A binder for this site on a ribosome-associated protein from Desulfovibrionaceae has to cover exposed aromatic side chains while accommodating the many lysines and arginines around them. It must bury greasy surface without leaving nearby charges stranded. The structures and binding outcomes described here are computational estimates, and none has been measured.

Target sequence: MNEYDENEYTERKSKSQLKREMLELQALGEALCALSTEIIKRLPIPEDIRAAALESKSVTKHEARRRHMQYMGRLVRESKQLDELREVMKRLEDKHSGESQQFKRIEKWRDRLVAGEMDLIEEILAEYPDADRQRLRQLARNAASEIKKNKPPKSSRELFRTLRKITQQ

Starting design, a 76-residue minibinder: DDDFDFLSFPAFFELYDEADEKLDQLEDDDDVTREQLKEIAAKVFDSDKGFSKFGFKDYDEFKKAKKEFIKFMFPN

Predicted structure:
């Protein structure tokens, strides 16, 4: 039942397809505004789009921000460089998605180790043989003790940094 | 409790690295408490750099991201 009732005349777009394309272009404009100021300044993007993205950093009221995002969508839609802009944003999104997945994986490893799942260390070593087994065990034990005693999470943060360093190789 | 994927937020890693560095400078002080460190991390998130620099869609998104950031930095 999910058959596309595509027009066999592929030159015309359905009303639903046009709506999806407009939402995608507005989402692209919103994504540009979510980037840090430093990234926006360096991206190879049209100057009107750059200026509007930078201006968005000072637009904080809910309704004004909504109107600014609609304006961003218009600039993106009308850009002569839309295909280049899509590629730039796709590359940034792919890089960010990969970093986010690794961050979540490391967070789960840390939480499992702190909870006492010490067999996980052998799984980590199977993938990363150069990791320091004794250091990971010590950090996990110390982190669990910190939580139990409501101490600063010094070892927990060091465990996270250690795991992050291991996986960056 | 993953109803808000604040890790999809592009500036999170910059904010995390800034907070991590600041906490690392302070954790060796025997007089610094866990709650004081939480407040320091919250201030990094609340700085003028947080909302205006990182492009949150609205204040609700900002509040959710801050809550998840503190949970991430201070697990349990």
């Amino acid at each position: 039942m999910n058959e596309y009732d595509e027009n066999e005349y592929t030159e015309r777009k359905s009303k639903s397809q046009l709506k999806r394309e407009m939402l995608e272009l507005q989402a692209l404009g919103e994504a540009l505004c979510a980037l840090s100021t430093e990234i926006i300044k360096r991206l190879p993007i049209p100057e009107d789009i750059r200026a509007a993205a930078l201006e968005s950093k000072s637009v904080t009221k809910h309704e004004a921000r909504r109107r600014h995002m609609q304006y961003m969508g218009r600039l993106v839609r009308e850009s002569k460089q839309l295909d280049e802009l899509r590629e730039v944003m796709k590359r940034l999104e792919d890089k960010h998605s990969g970093e986010s997945q690794q961050f979540k994986r490391i967070e789960k490893w840390r939480d499992r180790l702190v909870a006492g799942e010490m067999d996980l260390i052998e799984e980590i070593l199977a993938e990363y043989p150069d990791a320091d087994r004794q250091r990971l065990r010590q950090l996990a034990r110390n982190a669990a003790s910190e939580i139990k005693k409501n101490k600063p999470p010094k070892s927990s943060r060091e465990l996270f940094r250690t795991l992050r360093k291991i996986t960056q190789q | 409790d993953d109803d808000f994927d604040f890790l999809s937020f592009p500036a999170f890693f910059e904010l995390y690295d800034e907070a991590d560095e600041k906490l690392d400078q302070l954790e060796d002080d025997d007089d610094v408490t866990r709650e004081q460190l939480k407040e320091i991390a919250a201030k990094v998130f609340d700085s003028d750099k947080g909302f205006s620099k990182f492009g949150f869609k609205d204040y609700d998104e900002f509040k959710k991201a801050k809550k998840e950031f503190i949970k991430f930095m201070f697990p349990n």

At the start, the binder's Phe13, Tyr16 and Phe72 gather around the target's Phe103. Acidic residues along the binder's first helix face the target's Lys154, Arg157, Arg161 and Arg164. Mutations always refer to binder residues.

## Variant 1: Leu7Lys

Leu7, in the binder's opening loop, rests against the target's Phe103 and Lys104, and its backbone hydrogen-bonds to His96 and Ser100. The Leu7Lys variant is predicted to bind about as well as the starting design, which is retained. Lysine still touches Phe103 and forms a salt bridge with the target's Glu107, perhaps offsetting the lost hydrogen bonds.

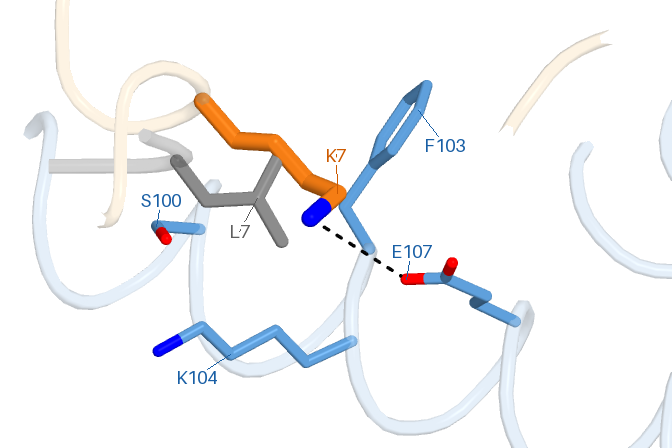
Leu7Lys beside the target's Ser100, Phe103, Lys104 and Glu107, with the old side chain gray, the new one orange and target residues blue. Dashes in these pictures mark polar contacts in a single prediction; the discussion ignores those that don't recur across predictions.

## Variant 2: Phe54Ile

Phe54 is a loop residue that only grazes the target's Ala34 and Lys57. Carrying Phe54Ile, the binder roughly matches the starting design in predicted binding, and the mutation is not kept. Isoleucine just brushes Ala34, suggesting that the ring contributes little here.

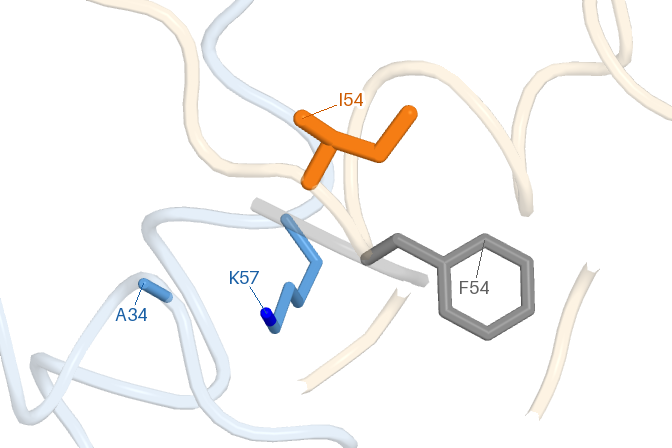
Phe54Ile with the target's Ala34 and Lys57.

## Variant 3: Lys49Phe

Lys49, in the second helix, has no lasting contact with the target. The sequence containing Lys49Phe is predicted to bind more tightly and becomes the best design so far. Phenylalanine makes no lasting contact either, and the binder's Leu7 loses its backbone hydrogen bond to the target's Ser100. The contacts do not explain the gain.

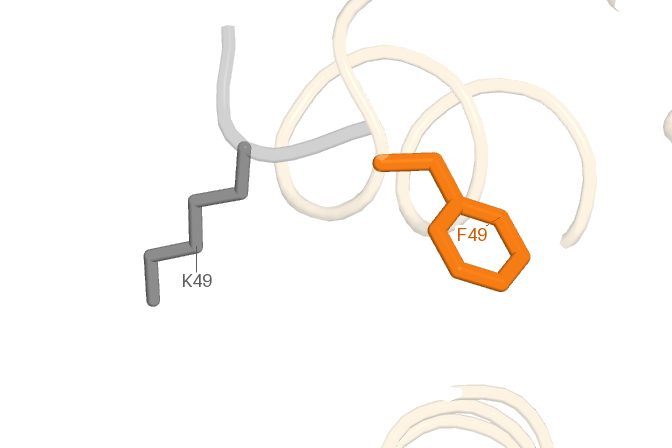
Lys49Phe, with the old binder laid onto the new pose and no target residue close enough to draw.

## Variant 4: Leu7Ala, Asp20Thr and Asp24Glu

Leu7 contacts the target's His96, Phe103 and Lys104. In the first helix, Asp20 forms salt bridges with the target's Arg157 and Arg161, and Asp24 also pairs with Arg161. Our model estimates that Leu7Ala, Asp20Thr and Asp24Glu together diminish binding, so they are dropped.

The binder shifts, placing Ala7 against the target's Glu99 and Ser100. Thr20 touches Arg157 but has no charge to pair with it, and Glu24 lies near the target's like-charged Glu158. Losing the salt bridges is a plausible cause, though the mutations cannot be judged separately here.

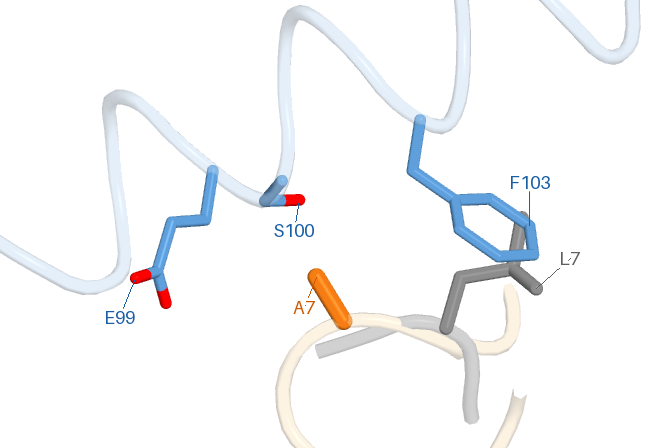
Leu7Ala near the target's Glu99, Ser100 and Phe103, with the old binder laid onto the new pose.

## Variant 5: Phe9Asp

Phe9, just before the first helix, hydrogen-bonds through its backbone to the target's His96. The Phe9Asp mutant should bind less avidly than the best design so far and is set aside. Aspartate finds no steady partner, and the binder's Leu7 loses its hold on His96, Phe103 and Lys104. In this sequence, the mutation seems to unsettle the surrounding loop.

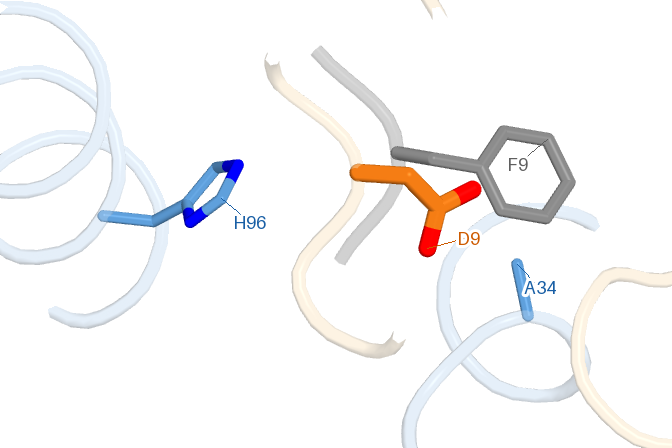
Phe9Asp with the target's Ala34 and His96.

## Variant 6: Phe9Met

Phe9Met replaces the same residue, with its backbone bond to the target's His96, by a flexible hydrophobic one. Computed binding is essentially unaltered, and Phe9 stays. Methionine also lacks steady contact, so losing that bond is unlikely to explain the aspartate result by itself. The binder's Leu7 is less disturbed this time, leaving the target's Phe103 but regaining its bond to Ser100.

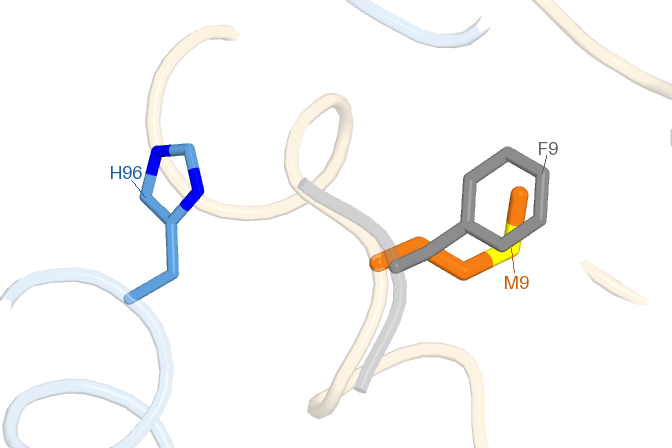
Phe9Met with the target's His96.

## Variant 7: Glu14Leu, Tyr16Asp and Leu23Trp

These mutations all fall in the first helix. Glu14 hydrogen-bonds to the target's Ser36, Tyr16 lies against Phe103 and Phe160, and Leu23 touches Arg157. The variant is predicted to be a much weaker binder than the best design so far and is discarded.

It cannot be placed reliably on the target, so its contacts are unknown. Putting a charge against two aromatic rings could be costly, but so could the lost hydrogen bond or the bulky tryptophan.

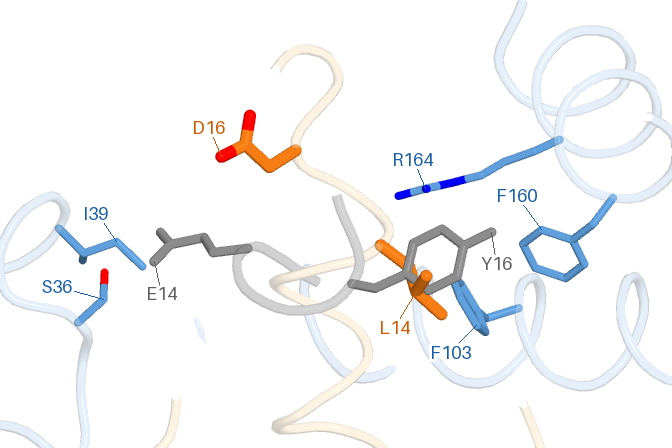
Glu14Leu and Tyr16Asp, with the variant laid onto the earlier design's pose near the target's Ser36, Ile39, Phe103, Phe160 and Arg164.

## Variant 8: Phe9Asp, Phe12Gly and Asp48Phe

Phe9 has its backbone bond to the target's His96, Phe12 in the first helix touches Phe103, and Asp48 in the second helix has no regular partner. With Phe9Asp, Phe12Gly and Asp48Phe, the binder outperforms the best design so far in predicted binding, and all three are carried forward.

Asp9 only skims the target's Ala34 and His96, while Gly12 and Phe48 make no steady contact, leaving the improvement unexplained. Since Phe9Asp alone was unfavorable, its companions presumably either outweigh it or change how it fits.

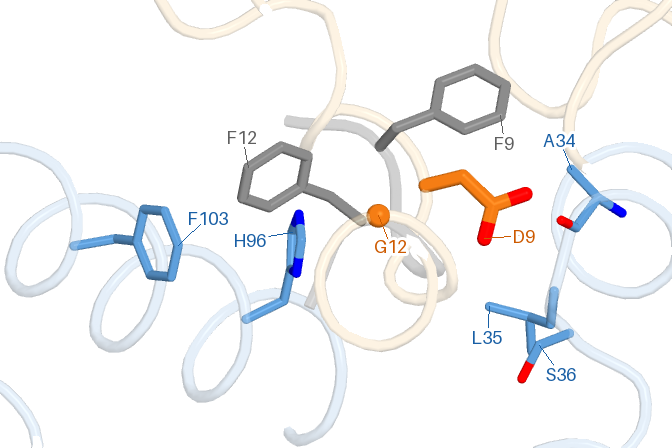
Phe9Asp and Phe12Gly with the target's Ala34, Leu35, Ser36, His96 and Phe103.

## Variant 9: Tyr59Lys

Tyr59, in the third helix, does not consistently touch the target. The sequence containing Tyr59Lys is expected to bind with about the same tightness, and Tyr59 is retained. Lysine also stays clear of the target, which probably explains why so different a side chain is tolerated.

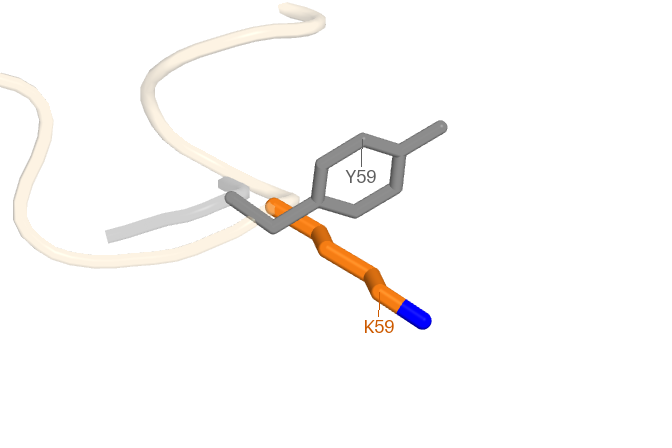
Tyr59Lys, with the old binder laid onto the new pose and no target residue within drawing range.

## Variant 10: Asp24Glu

Asp24 forms a salt bridge with the target's Arg161, and Asp24Glu keeps the charge while adding one methylene group. Our model estimates that this greatly diminishes binding, so Asp24 stays. Glutamate makes only glancing contact with Arg157 and Arg161, and the salt bridge is gone, as it was in variant 4. The longer side chain probably puts its carboxylate in the wrong place.

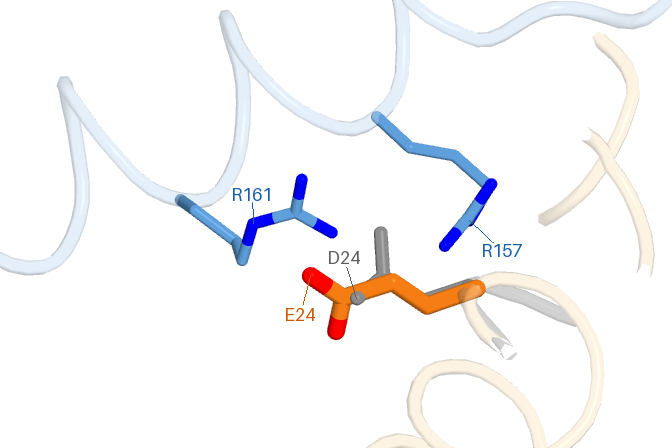
Asp24Glu near the target's Arg157 and Arg161, with the old binder laid onto the new pose.

## Variant 11: Asn76Gln

Asn76, the binder's last residue, lightly brushes the target's Ile147. The Asn76Gln mutant should bind much as the best design so far does, and it is not adopted. Glutamine makes the same faint contact. Extra length seems to matter little at a chain end with no close partner.

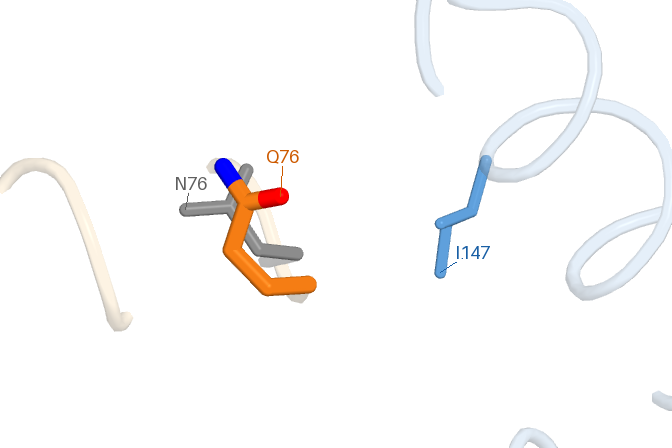
Asn76Gln with the target's Ile147.

## Variant 12: Asp5Lys

Asp5, in the opening loop, paired with the target's Lys104 in the starting design but now has no steady partner. The computed result for Asp5Lys is tighter binding, making this the best design so far.

Lys5 has no steady partner either, but the binder's Asp9 now settles against the target's Ser36 and hydrogen-bonds to both its side chain and its backbone. The benefit may be indirect, with the charge reversal letting this acidic loop sit differently.

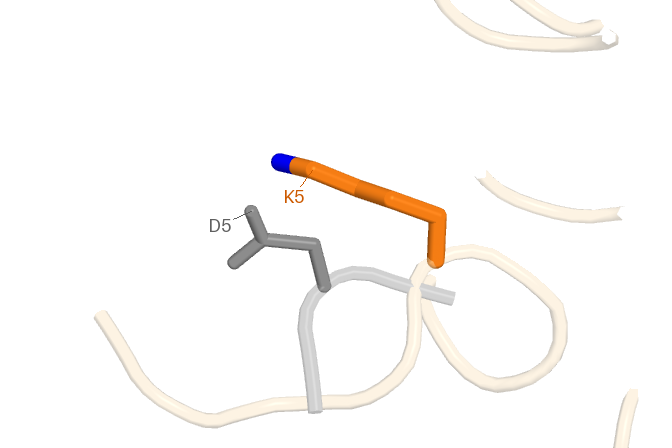
Asp5Lys, with no target residue near enough to be drawn.

## Variant 13: Phe4Trp

Phe4, also in the opening loop, now nestles against the target's Phe103, Lys104 and Glu107. The Phe4Trp variant is a far weaker predicted binder than the best design so far and is rejected. Of those partners, tryptophan keeps only Glu107. The binder's Asp9 also loses its side-chain bond to Ser36, and Ala11 leaves the target's Ile39. The larger ring likely fits poorly and displaces the loop.

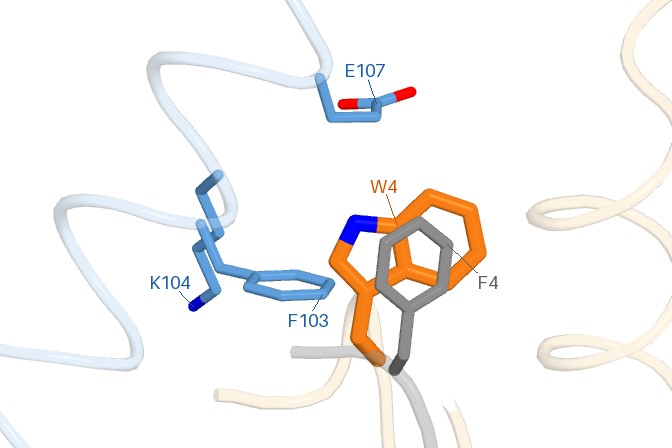
Phe4Trp with the target's Phe103, Lys104 and Glu107.

## Variant 14: Leu7Ala, Asp9Ile and Ile70Leu

Leu7 contacts the target's His96 and Phe103, Asp9 touches Leu35 and hydrogen-bonds to Ser36, and Ile70 in the third helix has no lasting contact. Carrying Leu7Ala, Asp9Ile and Ile70Leu, the binder falls far below the best design so far in modelled binding, and none is kept.

The pose shifts. Ala7 touches the target's Phe103 and Lys104 and bonds through its backbone to Ser100, Ile9 only grazes His96, and Leu70 remains out of contact. The binder's Phe4 also leaves Phe103. Isoleucine cannot replace aspartate's side-chain hydrogen bonding, which may contribute, but no single mutation can be blamed.

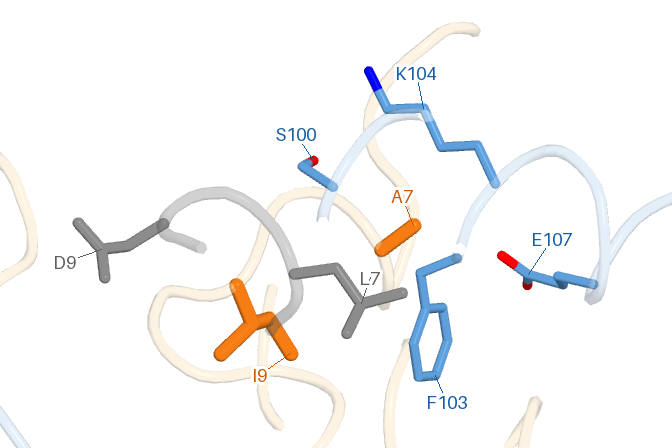
Leu7Ala and Asp9Ile near the target's Ser100, Phe103, Lys104 and Glu107, with the old binder laid onto the new pose.

## Variant 15: Ser8Leu, Tyr16Gly and Arg34Val

Ser8, in the opening loop, scarcely reaches the target's His96, while Tyr16 covers Phe103 and Phe160. Arg34, in the second helix, lies along the target's Asn150, Lys151 and Pro152, hydrogen-bonding to the Lys151 backbone. The sequence containing Ser8Leu, Tyr16Gly and Arg34Val is predicted to bind far more loosely and is not kept.

No dependable pose emerges. Glycine removes the aromatic ring and may weaken the helix, and valine lacks arginine's reach and hydrogen-bond donors. Either could matter, and an effect of Ser8Leu cannot be excluded.

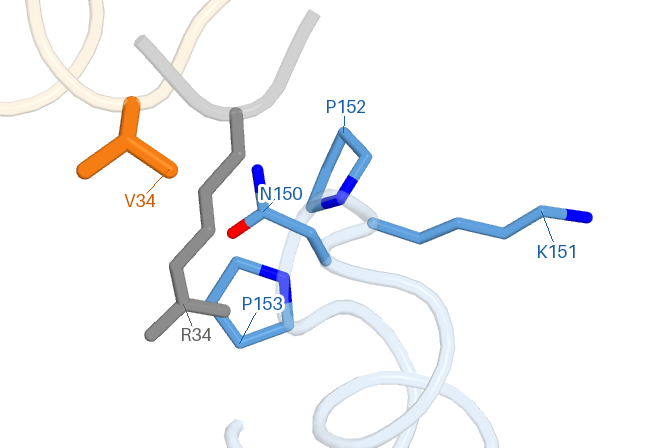
Arg34Val, with the variant laid onto the earlier design's pose beside the target's Asn150, Lys151, Pro152 and Pro153.

## The final design

The best design overall is variant 12, which carries Asp5Lys, Phe9Asp, Phe12Gly, Asp48Phe and Lys49Phe. Its predicted binding is far better than that of the starting design, and its interface is modelled with confidence.

Final sequence: DDDFKFLSDPAGFELYDEADEKLDQLEDDDDVTREQLKEIAAKVFDSFFGFSKFGFKDYDEFKKAKKEFIKFMFPN

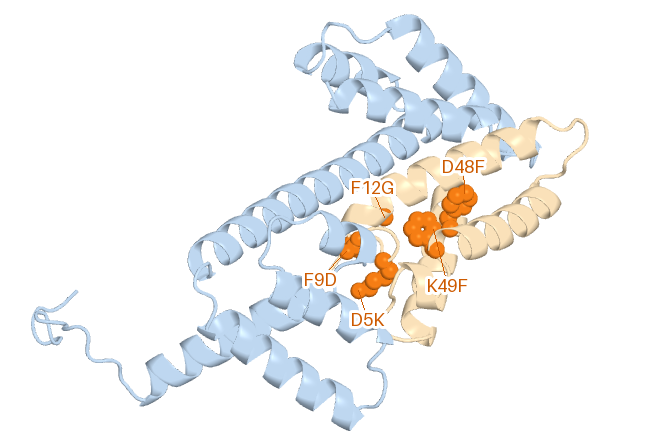
The whole final complex, with the target pale blue, the binder pale orange and side chains that differ from the start as orange spheres.

## What this target wants

The predictions favor an aromatic cluster around the target's Phe103 and Phe160, supplied by binder positions 4, 6, 13, 16 and 72. Position 4 does much better with phenylalanine than with tryptophan. Tyr16 looks worth keeping, although it was only replaced alongside other residues, and the roles of Phe6, Phe13 and Phe72 rest on contacts alone.

They also favor acids along the binder's first helix, at positions 14, 17, 20, 24, 27 and 28, facing the target's Arg42, Lys154, Arg157, Arg161 and Arg164. Geometry counts as well as charge, since position 24 strongly prefers aspartate to glutamate. At the edges, the binder's Arg34 holds the target's Lys151 backbone, and Asp9 bonds to Ser36, though aspartate there is favored only in combination with other mutations.

The changes to avoid are those that break the first helix's salt bridges, enlarge Phe4 or remove several anchoring side chains at once. Peripheral positions 54, 59 and 76 tolerate the substitutions tried, while the predicted gains at positions 5 and 49 show that residues without steady target contact can still matter.